Fitting a nanobody to a patch of acids and prolines

A protein surface that mixes carboxylates with prolines poses a mixed chemical problem. Aspartate and glutamate are costly to pull out of water unless they get polar partners in return, while proline rings offer small nonpolar surfaces and no backbone NH. The site here, on a (2Fe-2S)-binding protein from Actinomycetes, has both, spread over helices and loops.

The target sequence is MPTVTFVSIDGSRHTADARVGESVMAAAVRNGVPGIIGECGGNASCATCHVYVGEDFMPLVGPPGDLEDDMLDLAVSDRRPTSRLSCQISVTDALNGLAVETPKEQP

The starting binder, a 120-residue nanobody, is QVQLQESGGGLVQAGGSLRLSCAASGSDLDIYAMGWYRQAPGKQRELVAAILNSGRTYYANSVKGRFTISRDNAANTVYLQMNSLKPEDTAVYYCNVYIIVDGRYLKEYWGQGTQVTVSS

Structure prediction before any mutation:
């Protein structure tokens, strides 16, 4: 199973086993990772699953699509080049070891 | 606007070598990463190799040890040296660049693609 590591706002790390094909948000919620809420259920209509993708994984993850990009711009005040909505990132074998940082505040 | 120009593709025998190049042009380019993707017919596009602005590199397992990515920062040009080519490397190879805009956005640009055909 691929693993995903979530680095929380207090510096603590939560490593979760993820299922290929599920979203990074779904893995986080299933494993009780703090700071990822998924208020809208993962359809990119809110920003409560915002994460910063680890630099080394950005070529594999890629930038957000248009809808996600608009939502990040609307709802995320601390947006970085690595910002993604974790509900829009599907786990693959290539993403094994993916590290993401949860933001200080969710909107 | 950013423009990408790939070159270096072609037909080569198995075991041979090719060198791809891709030059990025545009003003005020804040390049985050440059890389190469490939797509064989009926398959999804896959990342082959990437080089980040930091100099860190990534290679797909299928090409590790055979392909080398490098860049010329002054020319905003990325290269892919492809050695020990196999028929399974046959694909259209696309140059890709990620640009940071306003310190917060990541914009993605693609080249037109260059065909690489490896005959047995």
């Amino acid at each position: 199973m691929p693993t995903v590591t979530f680095v929380s706002i207090d510096g603590s790390r939560h490593t979760a086993d993820a299922r290929v094909g599920e979203s990074v948000m779904a893995a986080a919620v299933r494993n009780g990772v703090p700071g990822i809420i998924g208020e809208c259920g993962g359809n990119a209509s809110c920003a409560t699953c915002h994460v910063y993708v680890g630099e080394d994984f950005m070529p594999l993850v890629g930038p957000p699509g248009d809808l996600e990009d608009d939502m990040l711009d609307l709802a995320v005040s601390d947006r970085r080049p690595t910002s993604r909505l974790s509900c829009q990132i599907s786990v693959t074998d290539a993403l094994n070891g993916l590290a993401v940082e949860t933001p200080k505040e969710q909107p | 606007q950013v423009q990408l120009q790939e070159s270096g593709g072609g037909l080569v025998q198995a075991g041979g070598s090719l060198r791809l190049s891709c030059a990025a042009s545009g003003s005020d380019l804040d390049i985050y990463a440059m890389g190469w993707y490939r797509q064989a017919p009926g398959k999804q596009r896959e990342l082959v190799a990437a080089i980040l602005n930091s100099g860190r590199t990534y290679y797909a397992n299928s090409v590790k040890g055979r392909f080398t990515i490098s860049r010329d920062n002054a020319a905003n040009t990325v290269y892919l040296q492809m050695n020990s080519l196999k028929p399974e490397d046959t694909a259209v190879y696309y140059c890709n660049v990620y640009i940071i805009v306003d310190g917060r956005y990541l914009k993605e640009y693609w080249g037109q693609g260059t065909q690489v055909t490896v005959s047995s």

Every structure here is computed, and every verdict on binding is drawn from those models rather than measured. All mutations are in the nanobody, numbered sequentially along its chain, and each design is built on and compared with the best design so far.

At the outset, the nanobody's framework and CDR2 lie against the target's helical Glu55, Asp56, Pro59 and Leu60, and CDR1 touches Met58. CDR3 reaches the target's helical Asp69 and Asp73 and its loop residues Pro63, Arg79 and Pro81.

Do Leu106 to Ile and Lys107 to Leu, both in CDR3, hold the target more firmly? No, the predicted hold is far weaker, with no reliable bound arrangement. Leu106 only grazes the target's Met58, Pro63 and Pro81, while Lys107 forms a salt bridge with its Asp69. Leucine cannot replace that charge pairing, a plausible cost, though the isoleucine may also contribute.

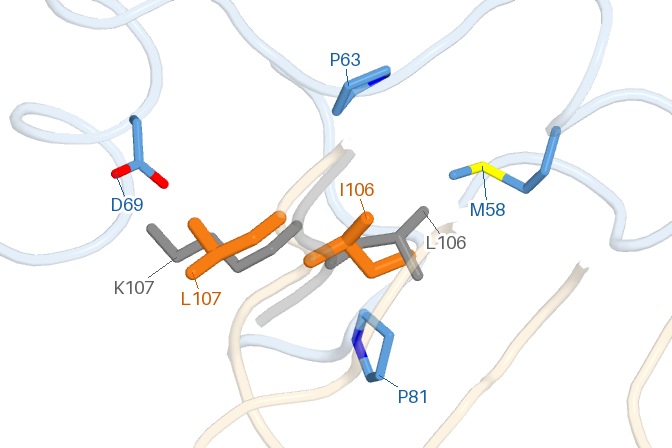
Leu106 to Ile and Lys107 to Leu near the target's Met58, Pro63, Asp69 and Pro81, with old side chains gray, new ones orange and target residues blue. Only one of the repeated predictions is pictured each time, with dashes for its possible hydrogen bonds; the discussion ignores those that don't recur across predictions.

What happens with Leu52 to Tyr in CDR2 and Gly103 to Leu in CDR3? Predicted binding gets weaker. Leu52 rests on the target's Glu55, and tyrosine extends this to Asp56 and Pro59, with a hydrogen bond to the Asp56 backbone. Position 103 stays marginal, brushing the target's Arg79 to Pro81 loop. These added contacts do not explain the decline.

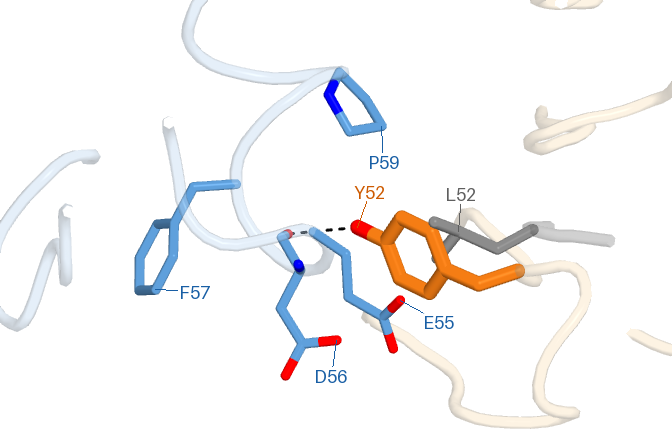
Leu52 to Tyr beside the target's Glu55, Asp56, Phe57 and Pro59.

Do Tyr58 to Phe and Tyr105 to Asn strengthen or weaken the complex? They weaken it greatly in the prediction, which yields no trustworthy pose. In CDR2, Tyr58 lies on the target's Leu60. In CDR3, Tyr105 hydrogen bonds to the target's Asp73 and leans on both it and Arg79. Asparagine may be too short for that job, but the hydroxyl lost at 58 could matter too.

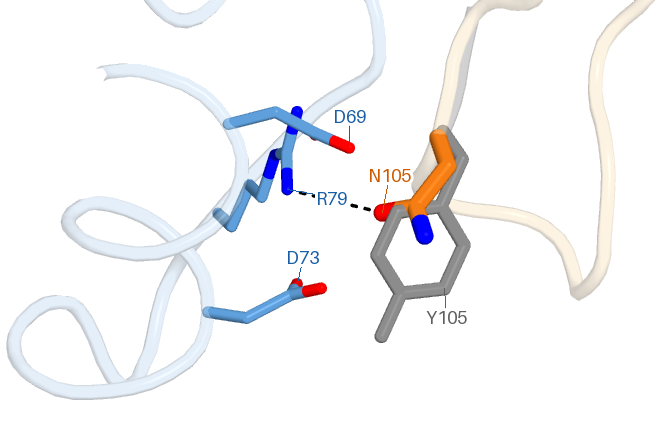
Tyr105 to Asn with the target's Asp69, Asp73 and Arg79.

Is Leu52 to Phe with Arg104 to Phe an upgrade? No, it is a large predicted downgrade, and the nanobody finds no convincing position. Leu52 sits against the target's Glu55, while Arg104 in CDR3 merely skims its Arg79, Arg80 and Pro81. Either a bulky ring at 52 or the loss of positive charge near an acidic surface could be responsible.

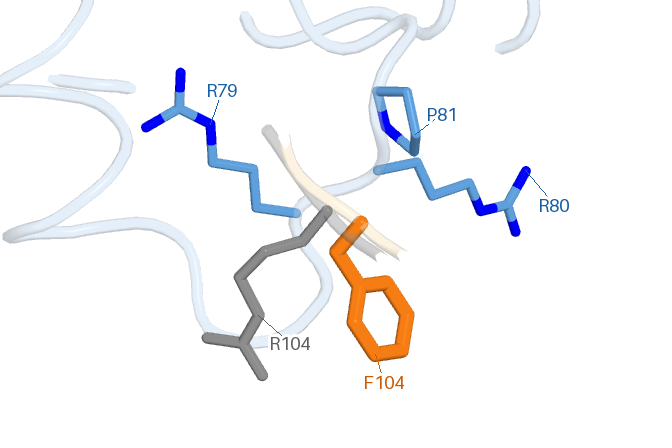
Arg104 to Phe, laid onto the earlier design's pose, near the target's Arg79, Arg80 and Pro81.

Is the target held more tightly after Gly103 to Ala and Arg104 to Glu? No, much less tightly according to the model, which cannot place the binder with confidence. Both original residues hardly touch the target's loop around Pro81, so direct contacts explain little. The charge reversal may be unwelcome on this acidic target, or CDR3 may need glycine's flexibility.

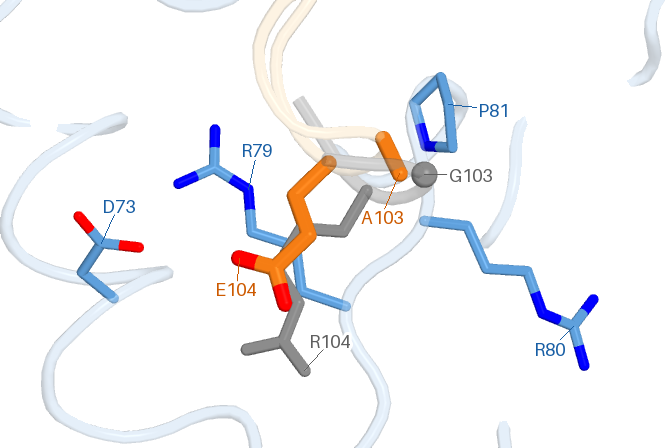
Gly103 to Ala and Arg104 to Glu with the target's Asp73, Arg79, Arg80 and Pro81.

How does binding respond to Arg104 to Gly and Tyr105 to Arg? It is predicted to fall sharply, and no dependable complex emerges. The pair removes the tyrosine that meets the target's Asp73 and Arg79, moves a positive charge one place along, and puts a second glycine beside Gly103. A looser loop is one possible cause, but the two mutations cannot be separated here.

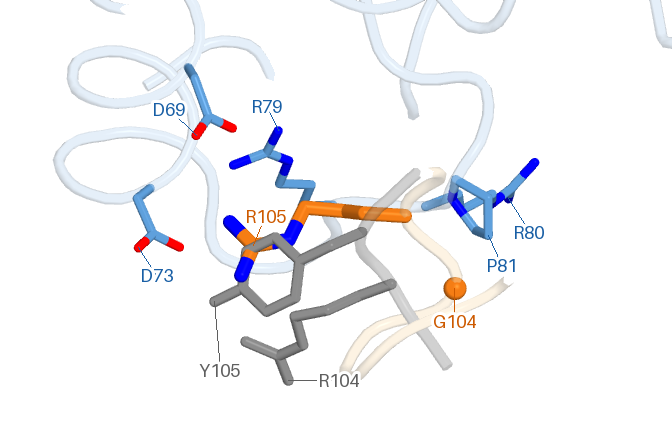
Arg104 to Gly and Tyr105 to Arg, laid onto the earlier design's pose, near the target's Asp69, Asp73, Arg79 and Pro81.

Does Tyr32 to Phe in CDR1 strengthen or weaken the interaction? It strengthens it in the model. The tyrosine rests on the target's Met58, and phenylalanine keeps that contact while also reaching Glu55 and Thr82. Without a hydroxyl to accommodate, the ring probably settles more snugly. This becomes the best design so far.

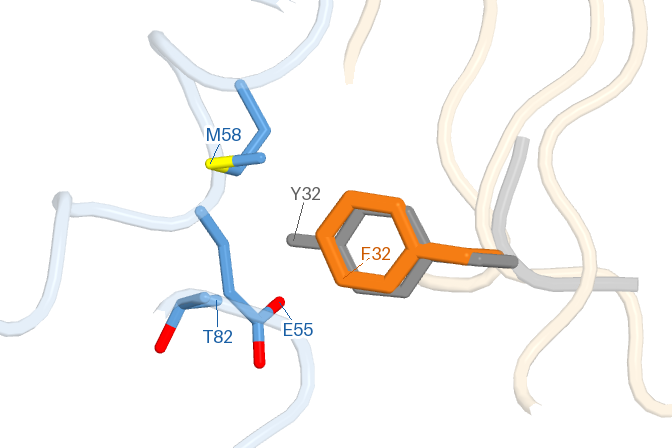
Tyr32 to Phe among the target's Glu55, Met58 and Thr82.

Is Ser54 to Arg in CDR2 an upgrade? No, the prediction makes it more of a sidegrade. Neither serine nor arginine keeps steady contact with the target, so the extra positive charge apparently finds no partner, even with the target's Glu55 nearby. Ser54 stays.

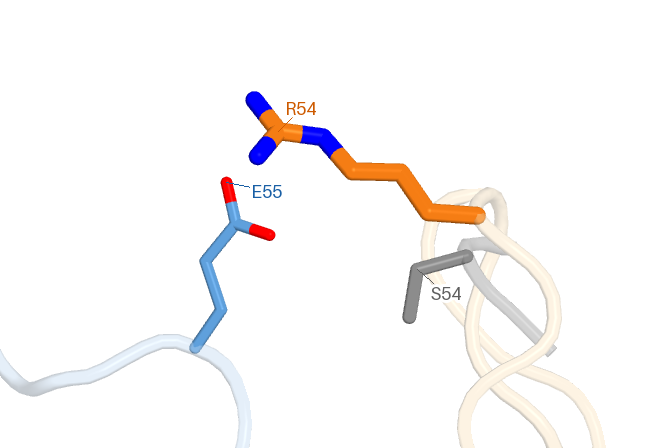
Ser54 to Arg near the target's Glu55.

Do Tyr98 to Leu and Tyr105 to Lys give a firmer grip? No, the computed grip is far weaker, with no credible binding pose. Two CDR3 rings go at once: Tyr98 covers the target's Pro59 and Pro63, and Tyr105 meets its Asp73 and Arg79. Aromatic faces suit proline rings, so losing Tyr98 may be costly, although lysine could also be a poor fit at 105.

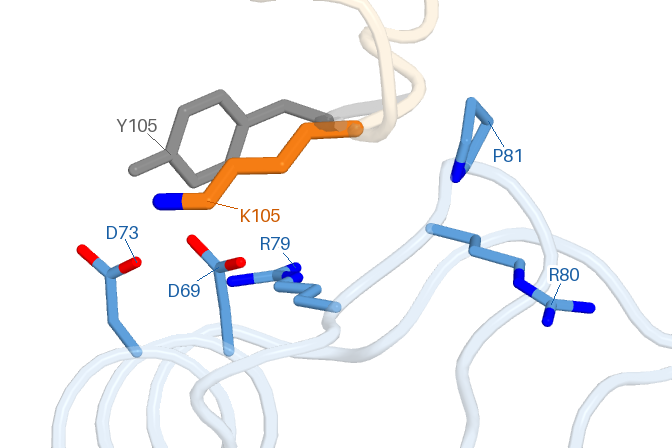
Tyr105 to Lys, laid onto the earlier design's pose, with the target's Asp69, Asp73, Arg79 and Pro81.

What if we go with Leu52 to Glu and Glu108 to Asp? Predicted binding drops steeply, leaving the placement uncertain. In the best design so far, Leu52 lies on the target's Glu55 and Pro59, and Glu108 in CDR3 touches its Pro63. A carboxylate at 52 would probably be repelled by the target's Glu55 and Asp56, and the shorter aspartate might not reach Pro63.

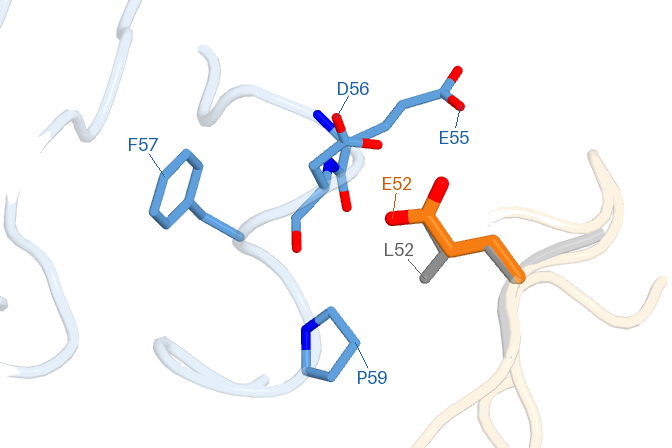
Leu52 to Glu, laid onto the earlier design's pose, beside the target's Glu55, Asp56, Phe57 and Pro59.

Do Arg56 to Asn in CDR2 and Tyr105 to Arg make the complex stronger or weaker? Stronger, the model says. Asn56 stays against the target's Asp56, with a hydrogen bond replacing the salt bridge. Arg105 trades tyrosine's hydrogen bond for salt bridges with the target's Asp69 and Asp73, despite coming close to its positive Arg79. The binder's Arg104 now pairs with Asp73 too.

Arg105 fared badly alongside Gly104, so it may depend on its neighboring arginine, though positions 32 and 56 also differ between those designs. Neither mutation can take sole credit, and both are carried forward.

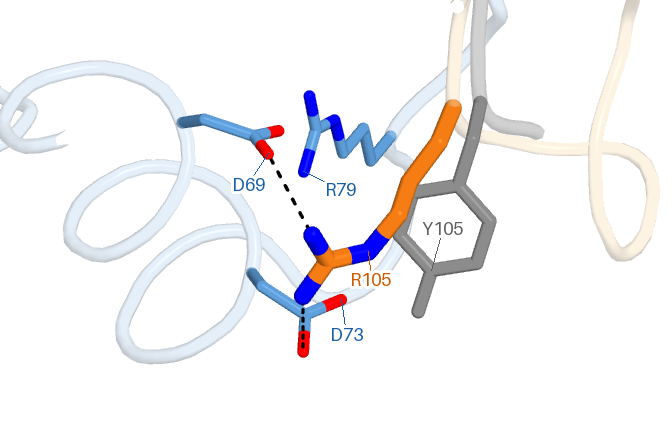
Tyr105 to Arg with the target's Asp69, Asp73 and Arg79.

Is Leu106 to Met a step up? No, it is a sideways step in predicted binding. Leucine now rests on the target's Pro81, and the flexible methionine adds Met58 and Pro63. The binder's Tyr98 gains contact with the target's Gly62 and a hydrogen bond to the Pro59 backbone, but Phe32 loses the target's Thr82. Gains and losses seem to cancel, and Leu106 remains.

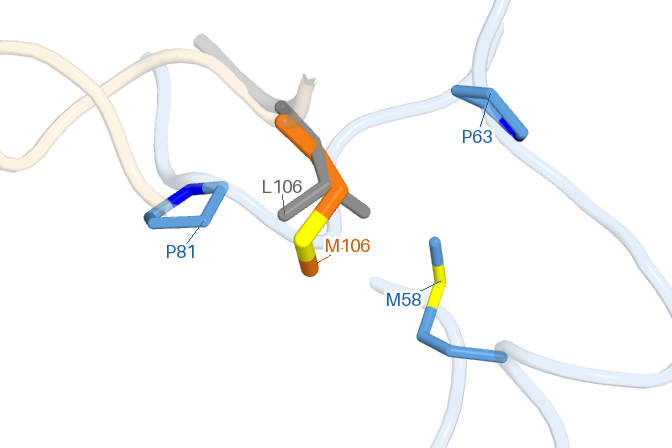
Leu106 to Met among the target's Met58, Pro63 and Pro81.

Would Leu106 to Trp secure the target more firmly? No, far less firmly in the prediction. The indole spreads beyond the target's Pro81 to Met58, Gly62, Pro63, Pro64, Thr82 and Arg84, while the binder's Phe32 loses both Glu55 and Thr82 on the target. The big ring probably wedges the surfaces out of register, showing that a side chain can touch more and still harm the overall fit.

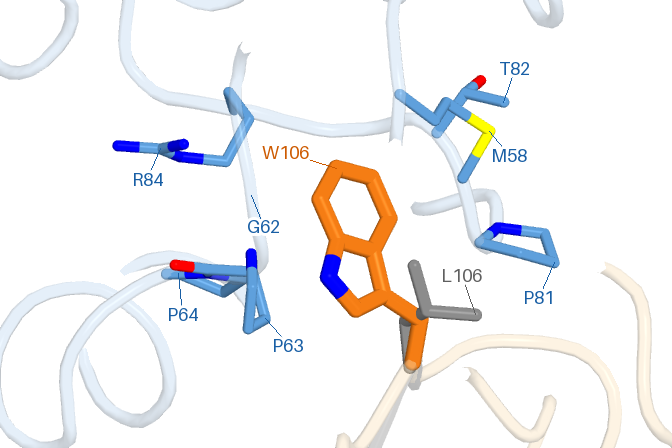
Leu106 to Trp with the target's Met58, Gly62, Pro63, Pro64, Pro81, Thr82 and Arg84.

What do Ala33 to Met in CDR1 and Asn53 to Ser in CDR2 do to binding? It is predicted to improve. Ala33 has no steady contact, whereas methionine reaches the target's Pro59, which the binder's Tyr98 gives up. Position 53 stays clear of the target, but neighboring Ser54 gains a hydrogen bond to the target's Glu55. Better cover for the proline or a subtle CDR2 shift could explain the gain, and both mutations join the best design so far.

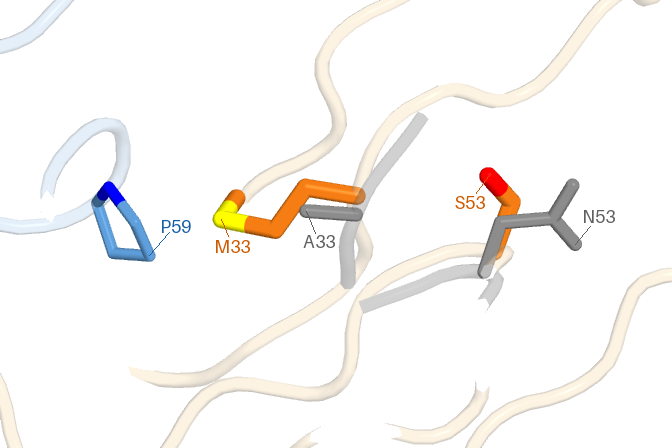
Ala33 to Met and Asn53 to Ser, shown with the target's Pro59.

Does Arg104 to Trp strengthen or weaken the pairing? It weakens the modelled complex. Arginine forms a salt bridge with the target's Asp73 and lies along Arg79, while tryptophan lies on Arg79 and Arg80 without that bridge. Elsewhere Phe32 gains the target's Pro81, but Leu47 and Glu108 lose its Leu60 and Pro63. This single mutation suggests that the charge at 104 matters, consistent with the earlier Phe, Glu and Gly designs.

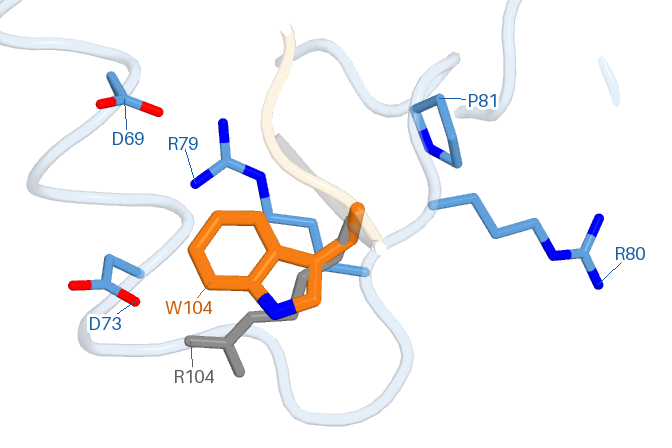
Arg104 to Trp near the target's Asp69, Asp73, Arg79, Arg80 and Pro81.

Is Gly103 to Phe with Leu106 to Val an upgrade? No, it is a predicted downgrade. Phenylalanine, like glycine, only grazes the target's Pro81, and valine touches Pro63 and Pro81 just as leucine does here. The contacts leave the result unexplained, though valine might fill the space less well or the loop might prefer glycine.

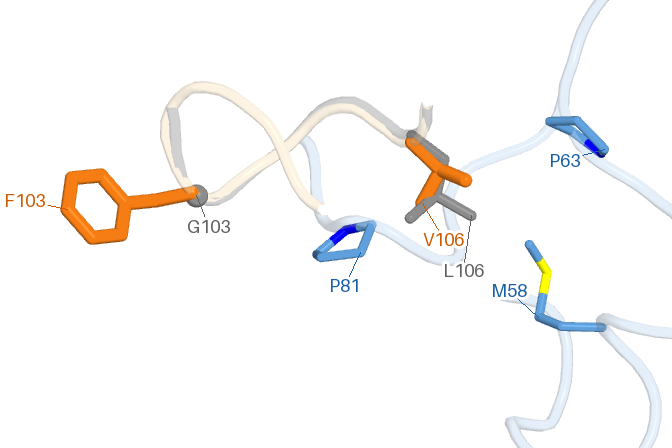
Gly103 to Phe and Leu106 to Val with the target's Met58, Pro63 and Pro81.

Does Ile100 to Phe in CDR3 tighten the hold on the target? No, the expected hold is much looser. Both side chains sit on the target's Pro81, but with phenylalanine the binder's Phe32 loses the target's Thr82, Ser54 loses its hydrogen bond to Glu55, and Asn56 no longer nestles against Asp56. Extra bulk here seems to shift the nanobody enough to disturb the other CDRs.

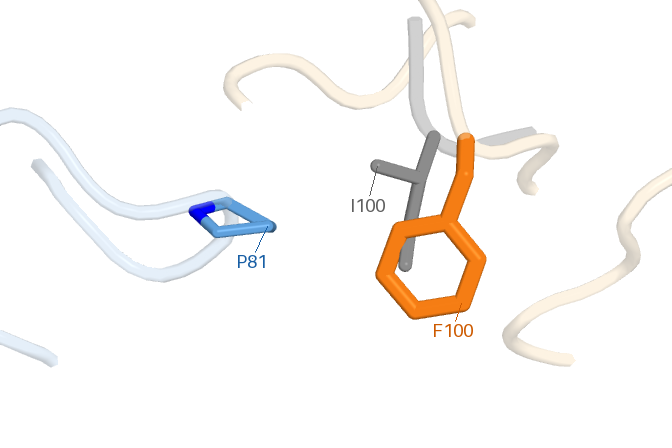
Ile100 to Phe against the target's Pro81.

What becomes of binding with Leu106 to Lys? It is predicted to become far weaker, with no believable docked structure. Leucine lies against the target's Pro63 and Pro81. Lysine would bring a charge into that nonpolar spot, near the target's Arg79 and Arg80, probably giving up water without gaining a partner.

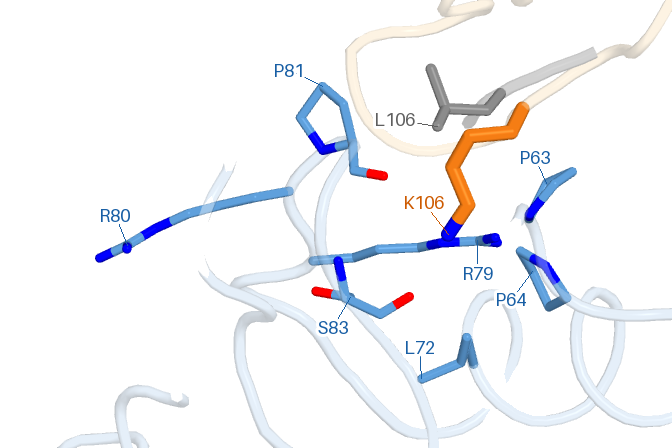
Leu106 to Lys, laid onto the earlier design's pose, near the target's Pro63, Arg79, Arg80 and Pro81.

The best design overall carries Tyr32 to Phe, Ala33 to Met, Asn53 to Ser, Arg56 to Asn and Tyr105 to Arg. Its interface is modelled with confidence, and its predicted binding is far better than the starting nanobody's.

Its sequence is QVQLQESGGGLVQAGGSLRLSCAASGSDLDIFMMGWYRQAPGKQRELVAAILSSGNTYYANSVKGRFTISRDNAANTVYLQMNSLKPEDTAVYYCNVYIIVDGRRLKEYWGQGTQVTVSS

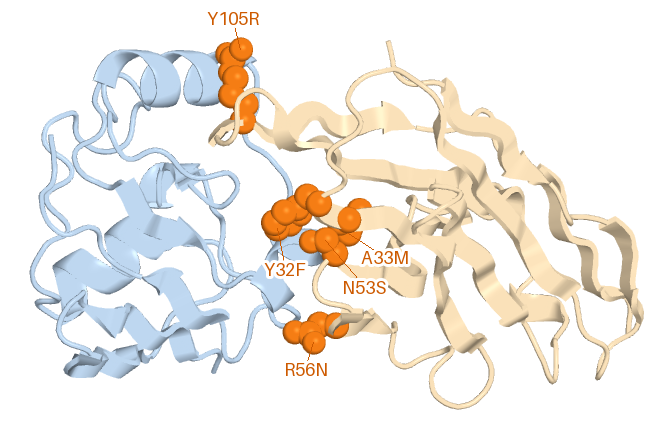
The whole final complex, with the target pale blue, the binder pale orange and side chains that differ from the start as orange spheres.

So what does this target want? The predictions favor nonpolar cover for its exposed helix: Phe32 on the target's Met58, with Met33, Leu47, Ala50, Leu52 and Tyr58 around its Pro59 and Leu60. At the acidic edge, the binder's small, neutral Ser54 and Asn56 hydrogen bond to the target's Glu55 and Asp56. The target's Pro63 and Pro81 are met by Tyr98, Glu108 and medium-sized aliphatic side chains, isoleucine at 100 and leucine or methionine at 106.

Positive charge is favored where it has partners. In the final model, the binder's Arg104 pairs with the target's Asp73, and Arg105 with Asp69, Asp70 and Asp73, whereas arginine at 54 added nothing when tried. The predictions argue against large rings at 100 and 106, lysine at 106, and giving up Arg104. Replacing Leu52 or Gly103 also looks unpromising, although those positions only ever change alongside another mutation.